Q: How can a small protein hold a site that offers both the polar edge of a β-strand and a greasy helical surface?

A: The edge needs backbone hydrogen-bond partners, and the greasy surface needs nonpolar side chains that fit alongside. Here the target is an N-acetylmuramoyl-L-alanine amidase from Paenibacillus, and the binder has 70 residues. Every structure and binding effect discussed is computed rather than measured.

Q: The target sequence is: MLSRSTDVFLELKERTNLANKAGADILVSIHSNAGGGSGGFETYRYTKASTASVALQNVLHTENMDTLNKVAVGVINRGKKVDILHMVRESNMPAVLTENLFLDVATDAAKLKKDVVIQAIIDGHVIGMVEALLIHRHEL

The starting binder, our first reference, is: QPPYPYPVEPSPGGEGGEEVSYEIPVDPDTSLVVILDRPKEDHSEISRRLFEELAEALKELAEILRKLFQ

Structure prediction before any mutation:
Amino acid sequence: MLSRSTDVFLELKERTNLANKAGADILVSIHSNAGGGSGGFETYRYTKASTASVALQNVLHTENMDTLNKVAVGVINRGKKVDILHMVRESNMPAVLTENLFLDVATDAAKLKKDVVIQAIIDGHVIGMVEALLIHRHEL
Amino acid sequence: QPPYPYPVEPSPGGEGGEEVSYEIPVDPDTSLVVILDRPKEDHSEISRRLFEELAEALKELAEILRKLFQ
């Protein structure tokens, strides 16, 4: 069950009055990476992304950092990034990739073993995707 | 199109892990595609539970979206 679904829906109504018109489909790629120095959470969108992709990245990044910070100390916010990654490059649709802590960083690996951290990652993605879809539906 | 999430063939891309794609219908003109890209190497055990729980949560998400968007 979502921990913040009611509050999320109220905020999305306000946001849809200001949001742009997005493409038909939404794509989210969920990764958990290795080879990361300090660890943390980051998101990627395409370099020339539509306003809808920017909005998708904003809500996913914000919700995930919010849920993670409630349950874990020291989750590094690595930032919202742009890249020409294959997945996000092909989109005529809103597309974002999330990197959900780094498996080879000891403090991140320890966090990923905790039930509350796993649930925070789930909640951040579910809430963010629902928010993005409510914005998209309202523009129709 | 199925009313519930279902696996589709993985698309090319990702970082060489196990990739599963789910297509979740939102309405007749809109679908959400979620890709779970699980690392295949020694680190996969640490992330295994995360990706198993994410896959289960996608089933719940499909139900939430069905109720919310009709």
């Amino acid at each position: 069950m979502l921990s913040r679904s009611t509050d999320v829906f109220l905020e999305l109504k306000e946001r849809t009055n200001l949001a742009n018109k997005a493409g038909a489909d939404i794509l989210v790629s969920i990764h958990s990476n290795a080879g990361g120095g300090s660890g943390g959470f980051e998101t990627y969108r395409y370099t020339k992304a539509s306003t809808a992709s920017v909005a998708l990245q904003n809500v996913l990044h914000t919700e995930n950092m919010d849920t993670l910070n409630k349950v874990a100390v020291g989750v590094i916010n690595r930032g919202k990034k742009v890249d020409i990654l294959h997945m996000v490059r092909e989109s005529n649709m809103p597309a974002v990739l999330t990197e959900n802590l780094f498996l080879d960083v000891a403090t991140d690996a320890a966090k990923l073993k905790k039930d509350v951290v796993i649930q925070a990652i789930i909640d951040g993605h579910v809430i963010g995707m629902v928010e993005a879809l409510l914005i998209h539906r309202h523009e129709l | 199109q199925p009313p519930y999430p279902y696996p589709v063939e993985p698309s090319p891309g990702g970082e060489g892990g196990e990739e599963v794609s789910y297509e979740i219908p939102v309405d007749p003109d809109t679908s959400l595609v979620v890709i779970l890209d699980r690392p295949k190497e020694d680190h996969s055990e640490i992330s295994r539970r995360l990706f198993e729980e994410l896959a289960e949560a996608l089933k719940e998400l499909a139900e939430i979206l069905r109720k919310l968007f009709q």

How do they meet?

A: The binder's third strand, from S31 to D37, pairs with the target's strand at I26, V28 and I30. The binder's helix lays L50, L54, L61, L65 and F69 along a nonpolar track running from target I118 to L134.

Q: What does D29Q/L61I do?

A: This mutant is predicted to bind more weakly. Binder loop position 29 only grazes target D25 either way. In the helix, L61 rests against target M129, whereas isoleucine meets V126, and binder V34 loses M129 too. The branching may suit this spot poorly, though the mutations are not separated.

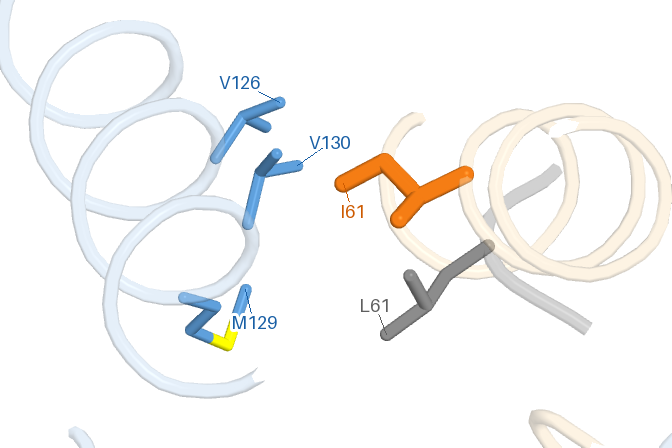
L61I near target V126, M129 and V130, with the old side chain gray, the new one orange and target residues blue. Here and below, any dashes link polar atoms that lie close in one sampled model; a bond that most other predictions lack is treated as absent in the text.

Q: And L36K/L65F?

A: Predicted binding is much weaker. Binder strand residue L36 normally touches target I30, and helix residue L65 touches L133. The mutant has no reliable placement, so its contacts are unknown, but burying lysine's charge beside I30 would plausibly be costly.

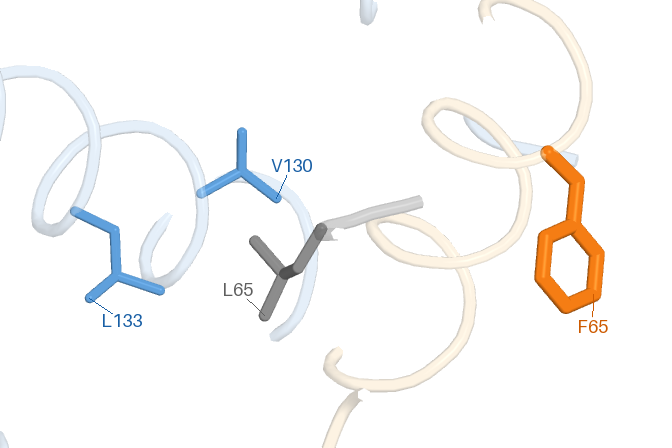
L65F laid onto the reference pose, near target V130 and L133.

Q: What about L61K/L65K?

A: It is predicted to bind far more weakly. The two helix leucines cover target M129 and L133, while neither lysine keeps a lasting contact. Binder V26 and F69 also let go of L133. This nonpolar patch probably offers the charges nothing in exchange for water.

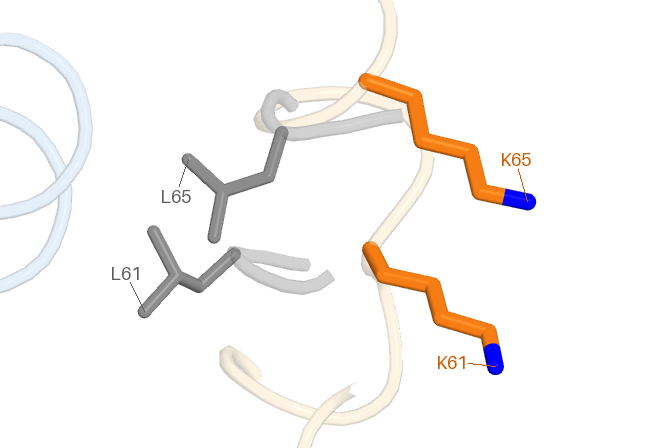
L61K and L65K with the old binder laid onto the new pose, and no target residue close enough to draw.

Q: How does D37W/I46S fare?

A: This one is predicted to bind more tightly and becomes the reference. At the end of the binder's third strand, tryptophan gives up aspartate's hydrogen bond to target H31 but still lies against it, reaches N33, and adds a backbone bond with S32 to the one with I30. In the helix, serine loses isoleucine's contacts with target L103 and A109 but hydrogen-bonds to the backbone of L112. Longer strand pairing may help, although either mutation could be responsible.

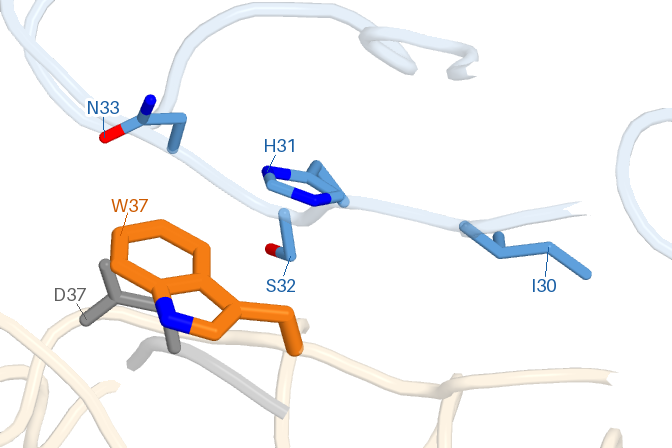
D37W beside target I30, H31, S32 and N33.

Q: What happens with P2E/I35F?

A: Much weaker binding is predicted. Binder position 2 stays clear of the target. On the pairing strand, I35 touches target L27 and S29, and phenylalanine adds R15, A19 and M87. However, binder V33 loses target L27, and W37 loses its S32 bond and N33 contact. The ring may displace its strand neighbours.

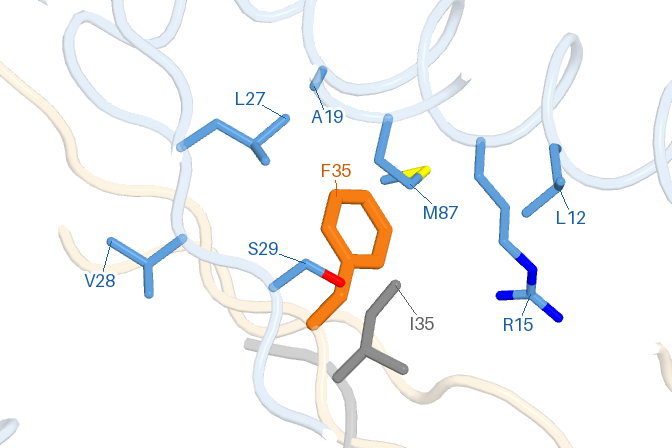
I35F among target R15, A19, L27, S29 and M87.

Q: And P3L/S21R?

A: Predicted binding is essentially unchanged, so the reference stays. Neither binder position, in the opening loop and second strand, holds the target before or after, although binder I35 slips off target L27.

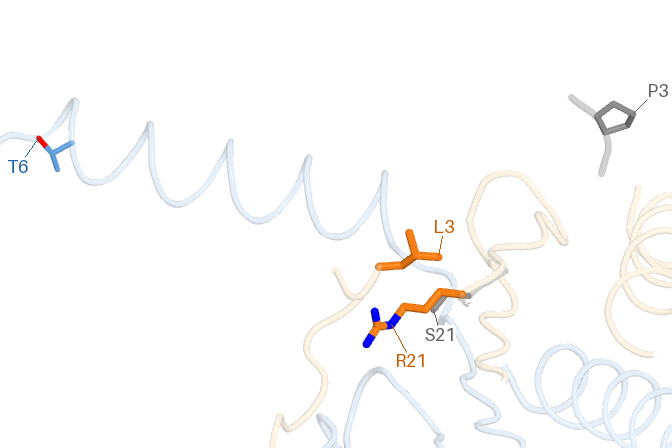
S21R and P3L, with target T6.

Q: What does I35F/K59E give?

A: The mutant is predicted to bind much more weakly. F35 again reaches target R15 and M87, and again binder V33 loses target L27 and W37 loses N33. Binder helix position 59, previously free, now touches target L2. The repeated losses suggest that the ring fits badly, though the charge reversal may contribute.

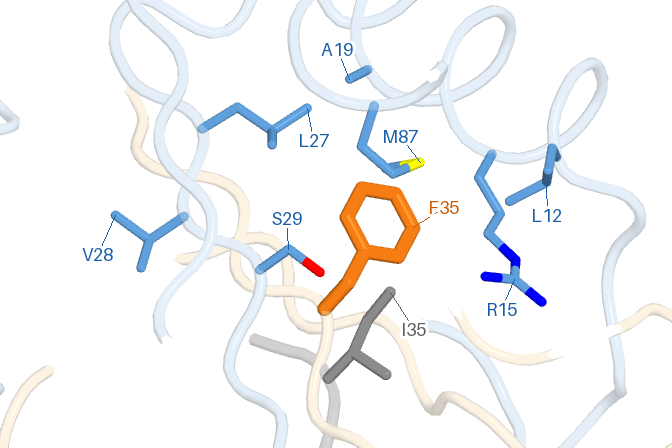
I35F with target R15, L27, S29 and M87.

Q: What about P3L/V8G?

A: The prediction is weaker binding. Neither original residue holds the target. Binder L3 now brushes target E90, G8 stays free, and binder L32 loses target L133. Glycine may loosen the binder's first strand, since it is flexible and forms sheets less readily than valine.

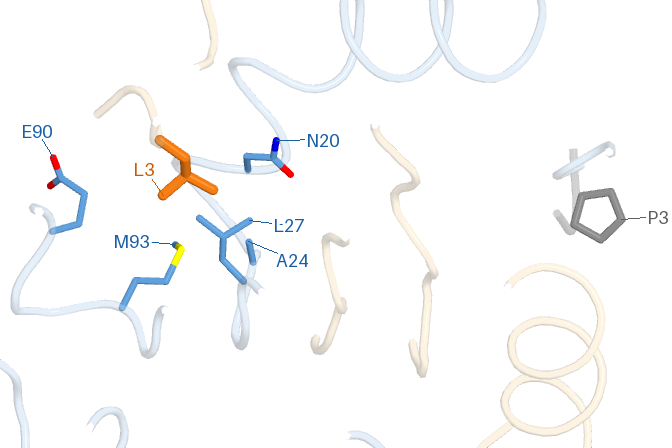
P3L with the old binder laid onto the new pose, near target N20, E90 and M93.

Q: How does P39E/L50I compare?

A: It is predicted to bind more weakly, and it docks differently. Binder loop residue P39 lies against target N33, while glutamate only skims H31. In the helix, I50 keeps leucine's contacts with target I118 and I121 and adds I30 and N100. Losing proline's rigidity or adding a β-branched residue to the helix could outweigh those additions.

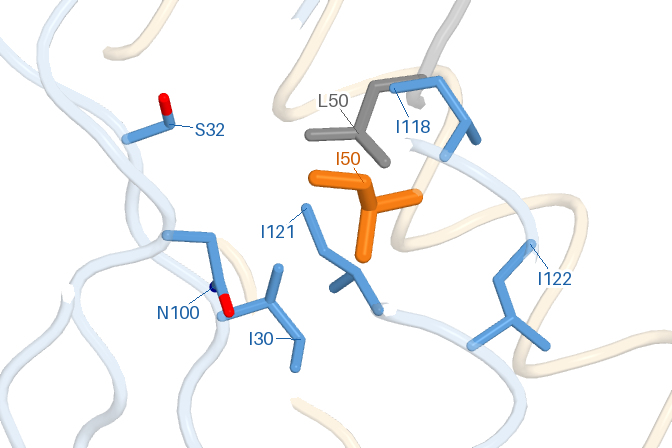
L50I among target I30, N100, I118 and I121.

Q: And V33F/W37Y?

A: Binding is predicted to weaken. Both binder strand positions keep their backbone bonds, and F33 reaches beyond target L27 to L18 and A19. Tyrosine retains target H31 but lacks tryptophan's N33 contact, while binder V34 loses target M129 and P39 loses N33. Extra bulk at 33 or the smaller ring at 37 may unsettle the strand.

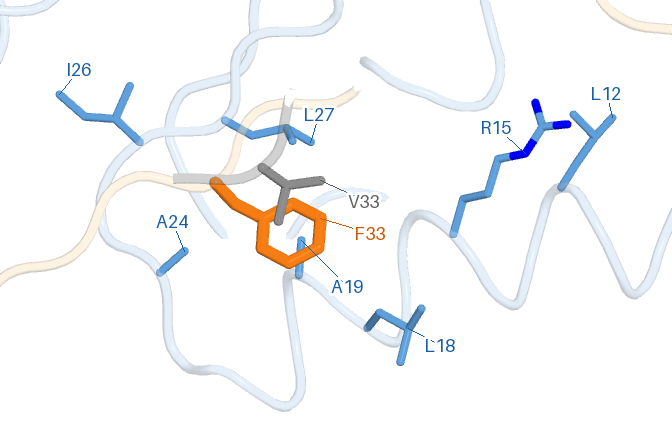
V33F near target L18, A19 and L27.

Q: What does D27A/L65F do?

A: This mutant is expected to bind more weakly. Binder D27, on the second strand, pairs with target R137 in the starting design but has no stable partner in this reference, and alanine merely grazes R137. F65 keeps target L133 and adds V130, but binder F69 loses L133, so the two rings may compete for room.

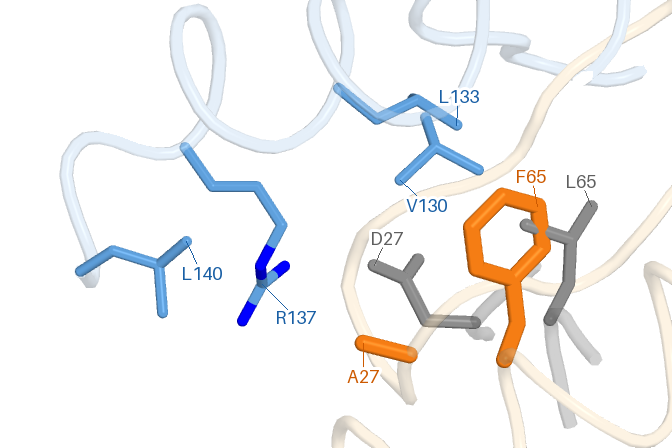
L65F and D27A near target V130, L133 and R137.

Q: What about P7R/S31V?

A: Tighter binding is predicted, and this becomes the reference. Binder position 7, on the first strand, stays off the target. V31 keeps serine's backbone bonds to target D25 and I26. Binder W37 trades its S32 bond and N33 contact for side-chain contact with target S32 and L103, while binder E15 reaches target A34. Valine's preference for strands may steady the pairing, but removing proline could also help the sheet.

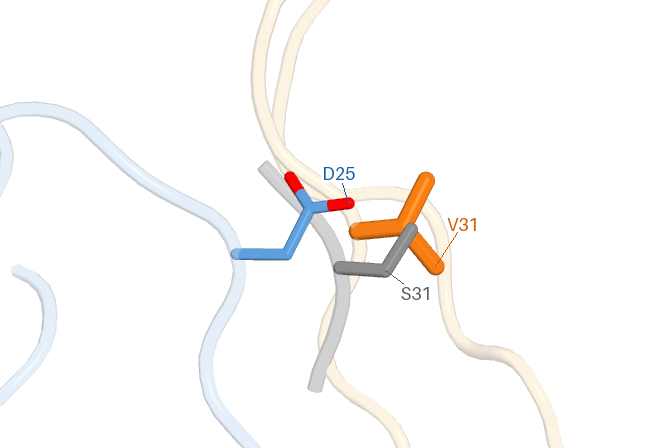
S31V with the old binder laid onto the new pose, beside target D25.

Q: How does P3L/V8G fare on this reference?

A: It is predicted to bind far more weakly. Both positions start free of the target, and only G8 comes to brush it, at D83 and L85. Binder V31 loses its bond with target I26, and W37 loses S32, again consistent with a loosened binder sheet.

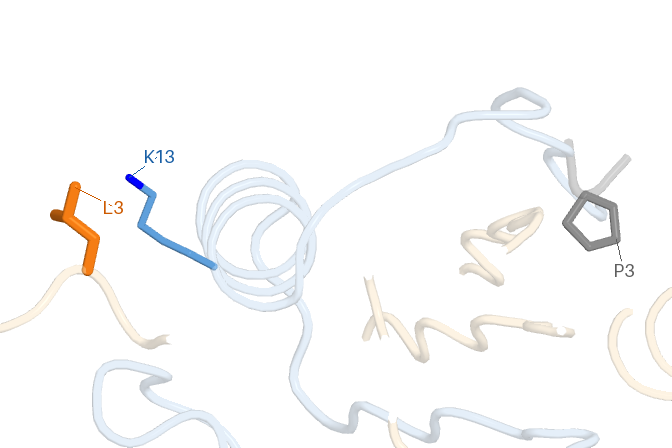
P3L with the old binder laid onto the new pose, near target K13.

Q: And R48K/K59E?

A: The prediction is much weaker binding. Neither binder helix position holds the target before or after, yet binder W37 loses target S32 and L103, and E15 loses A34. Direct contacts at the mutated positions do not explain this.

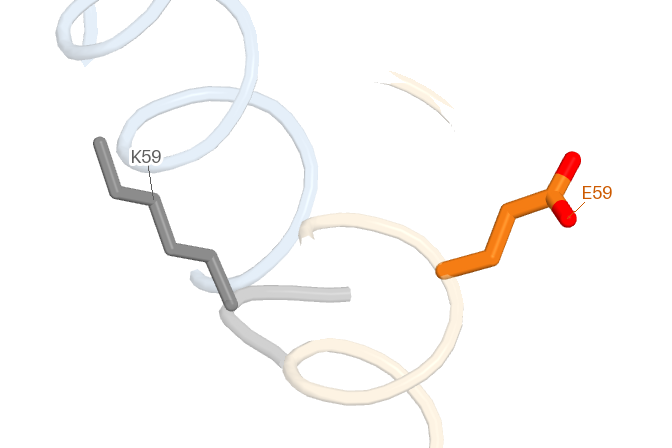
K59E with the old binder laid onto the new pose, and no target residue close enough to draw.

Q: What happens with S11T/E23I?

A: Predicted binding is weaker. Binder loop position 11 remains free, while I23 on the second strand gains target A22. Several contacts form elsewhere, including a salt bridge from binder E19 to target R15, but binder W37 loses target S32 and L103. That exchange may be unfavorable.

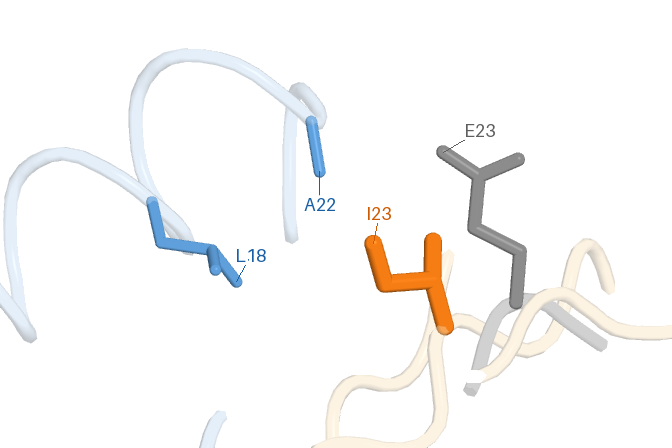
E23I with the old binder laid onto the new pose, near target L18 and A22.

Q: What about P12A/F51V?

A: It is predicted to bind much more weakly, with no dependable pose. Neither binder loop residue P12 nor helix residue F51 holds the target in the reference, although F51 meets target H31 and S32 in the starting design. Shrinking that ring might undermine the binder's own core, but this is conjecture.

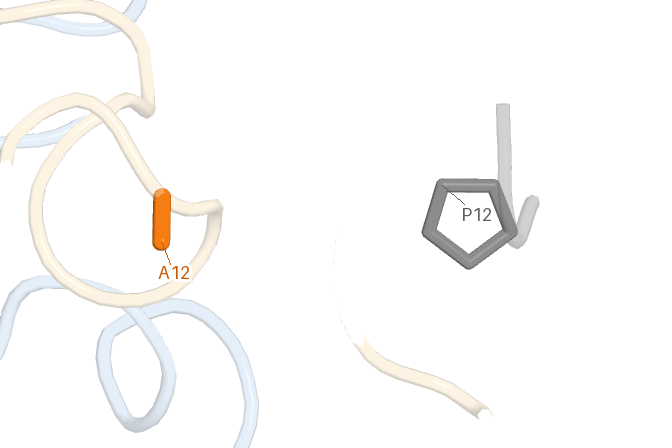
P12A laid onto the reference pose, with no target residue close enough to draw.

Q: And V8G/S21R?

A: The mutant is predicted to bind more weakly. Both binder strand positions start free, and G8 now just brushes target N33. Binder W37 returns to its S32 bond and N33 contact, leaving L103. Since S21R belongs to an earlier neutral pair, glycine is the likelier cause.

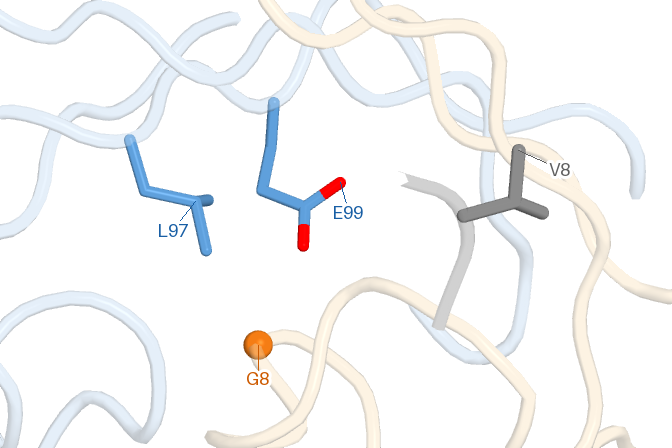
V8G with the old binder laid onto the new pose, near target L97 and E99.

Q: What does V8G/I35F do?

A: Far weaker binding is predicted. Binder G8 grazes target L85, and F35 again adds target R15 and M87 to isoleucine's contacts. Binder V33 loses target L27, as in every I35F mutant, and V31 loses its bond with I26. Both mutations plausibly disturb the sheet.

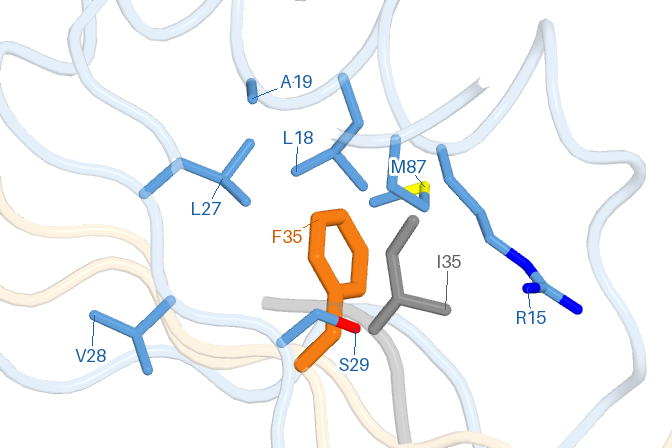
I35F near target R15, L27, S29 and M87.

Q: Which design comes out best?

A: The one carrying P7R/S31V/D37W/I46S, which has a confidently modelled interface and is predicted to bind more tightly than the start. Its sequence is: QPPYPYRVEPSPGGEGGEEVSYEIPVDPDTVLVVILWRPKEDHSESSRRLFEELAEALKELAEILRKLFQ

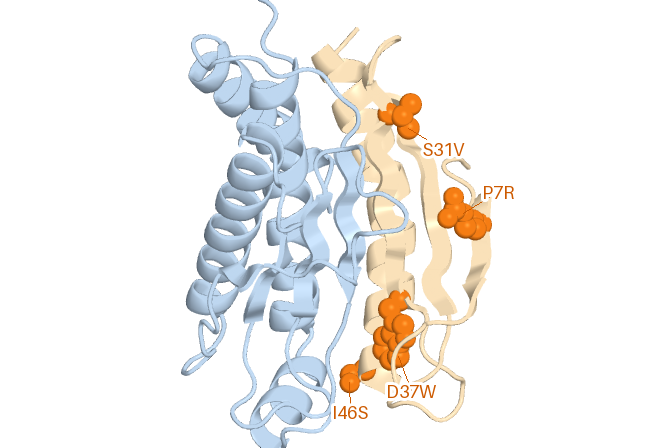
The final complex, with the target pale blue, the binder pale orange and side chains that differ from the start as orange spheres.

Q: What does this target want from a binder?

A: The predictions favor a strand whose positions 31, 33, 35 and 37 pair with the target's backbone from D25 to I30. They favor compact branched side chains at 31, 33 and 35, nonpolar ones at 32, 34 and 36, and tryptophan at 37 against target H31, S32 and L103.

On the binder's helix, they favor leucines at 50, 54, 61 and 65 and phenylalanine at 69, covering the target from I118 to L134. Serine suits position 46 near target L112. At the margins, binder R49 and D27 form salt bridges with target D115 and R137.

They argue against lysine on the nonpolar face, phenylalanine at binder positions 33, 35 or 65, and glycine at 8, and they suggest caution with F51 and K59. Because all the mutations come in pairs, these individual preferences remain inferences. A larger side chain that touches more of the target is not favored when its neighbours lose their hold.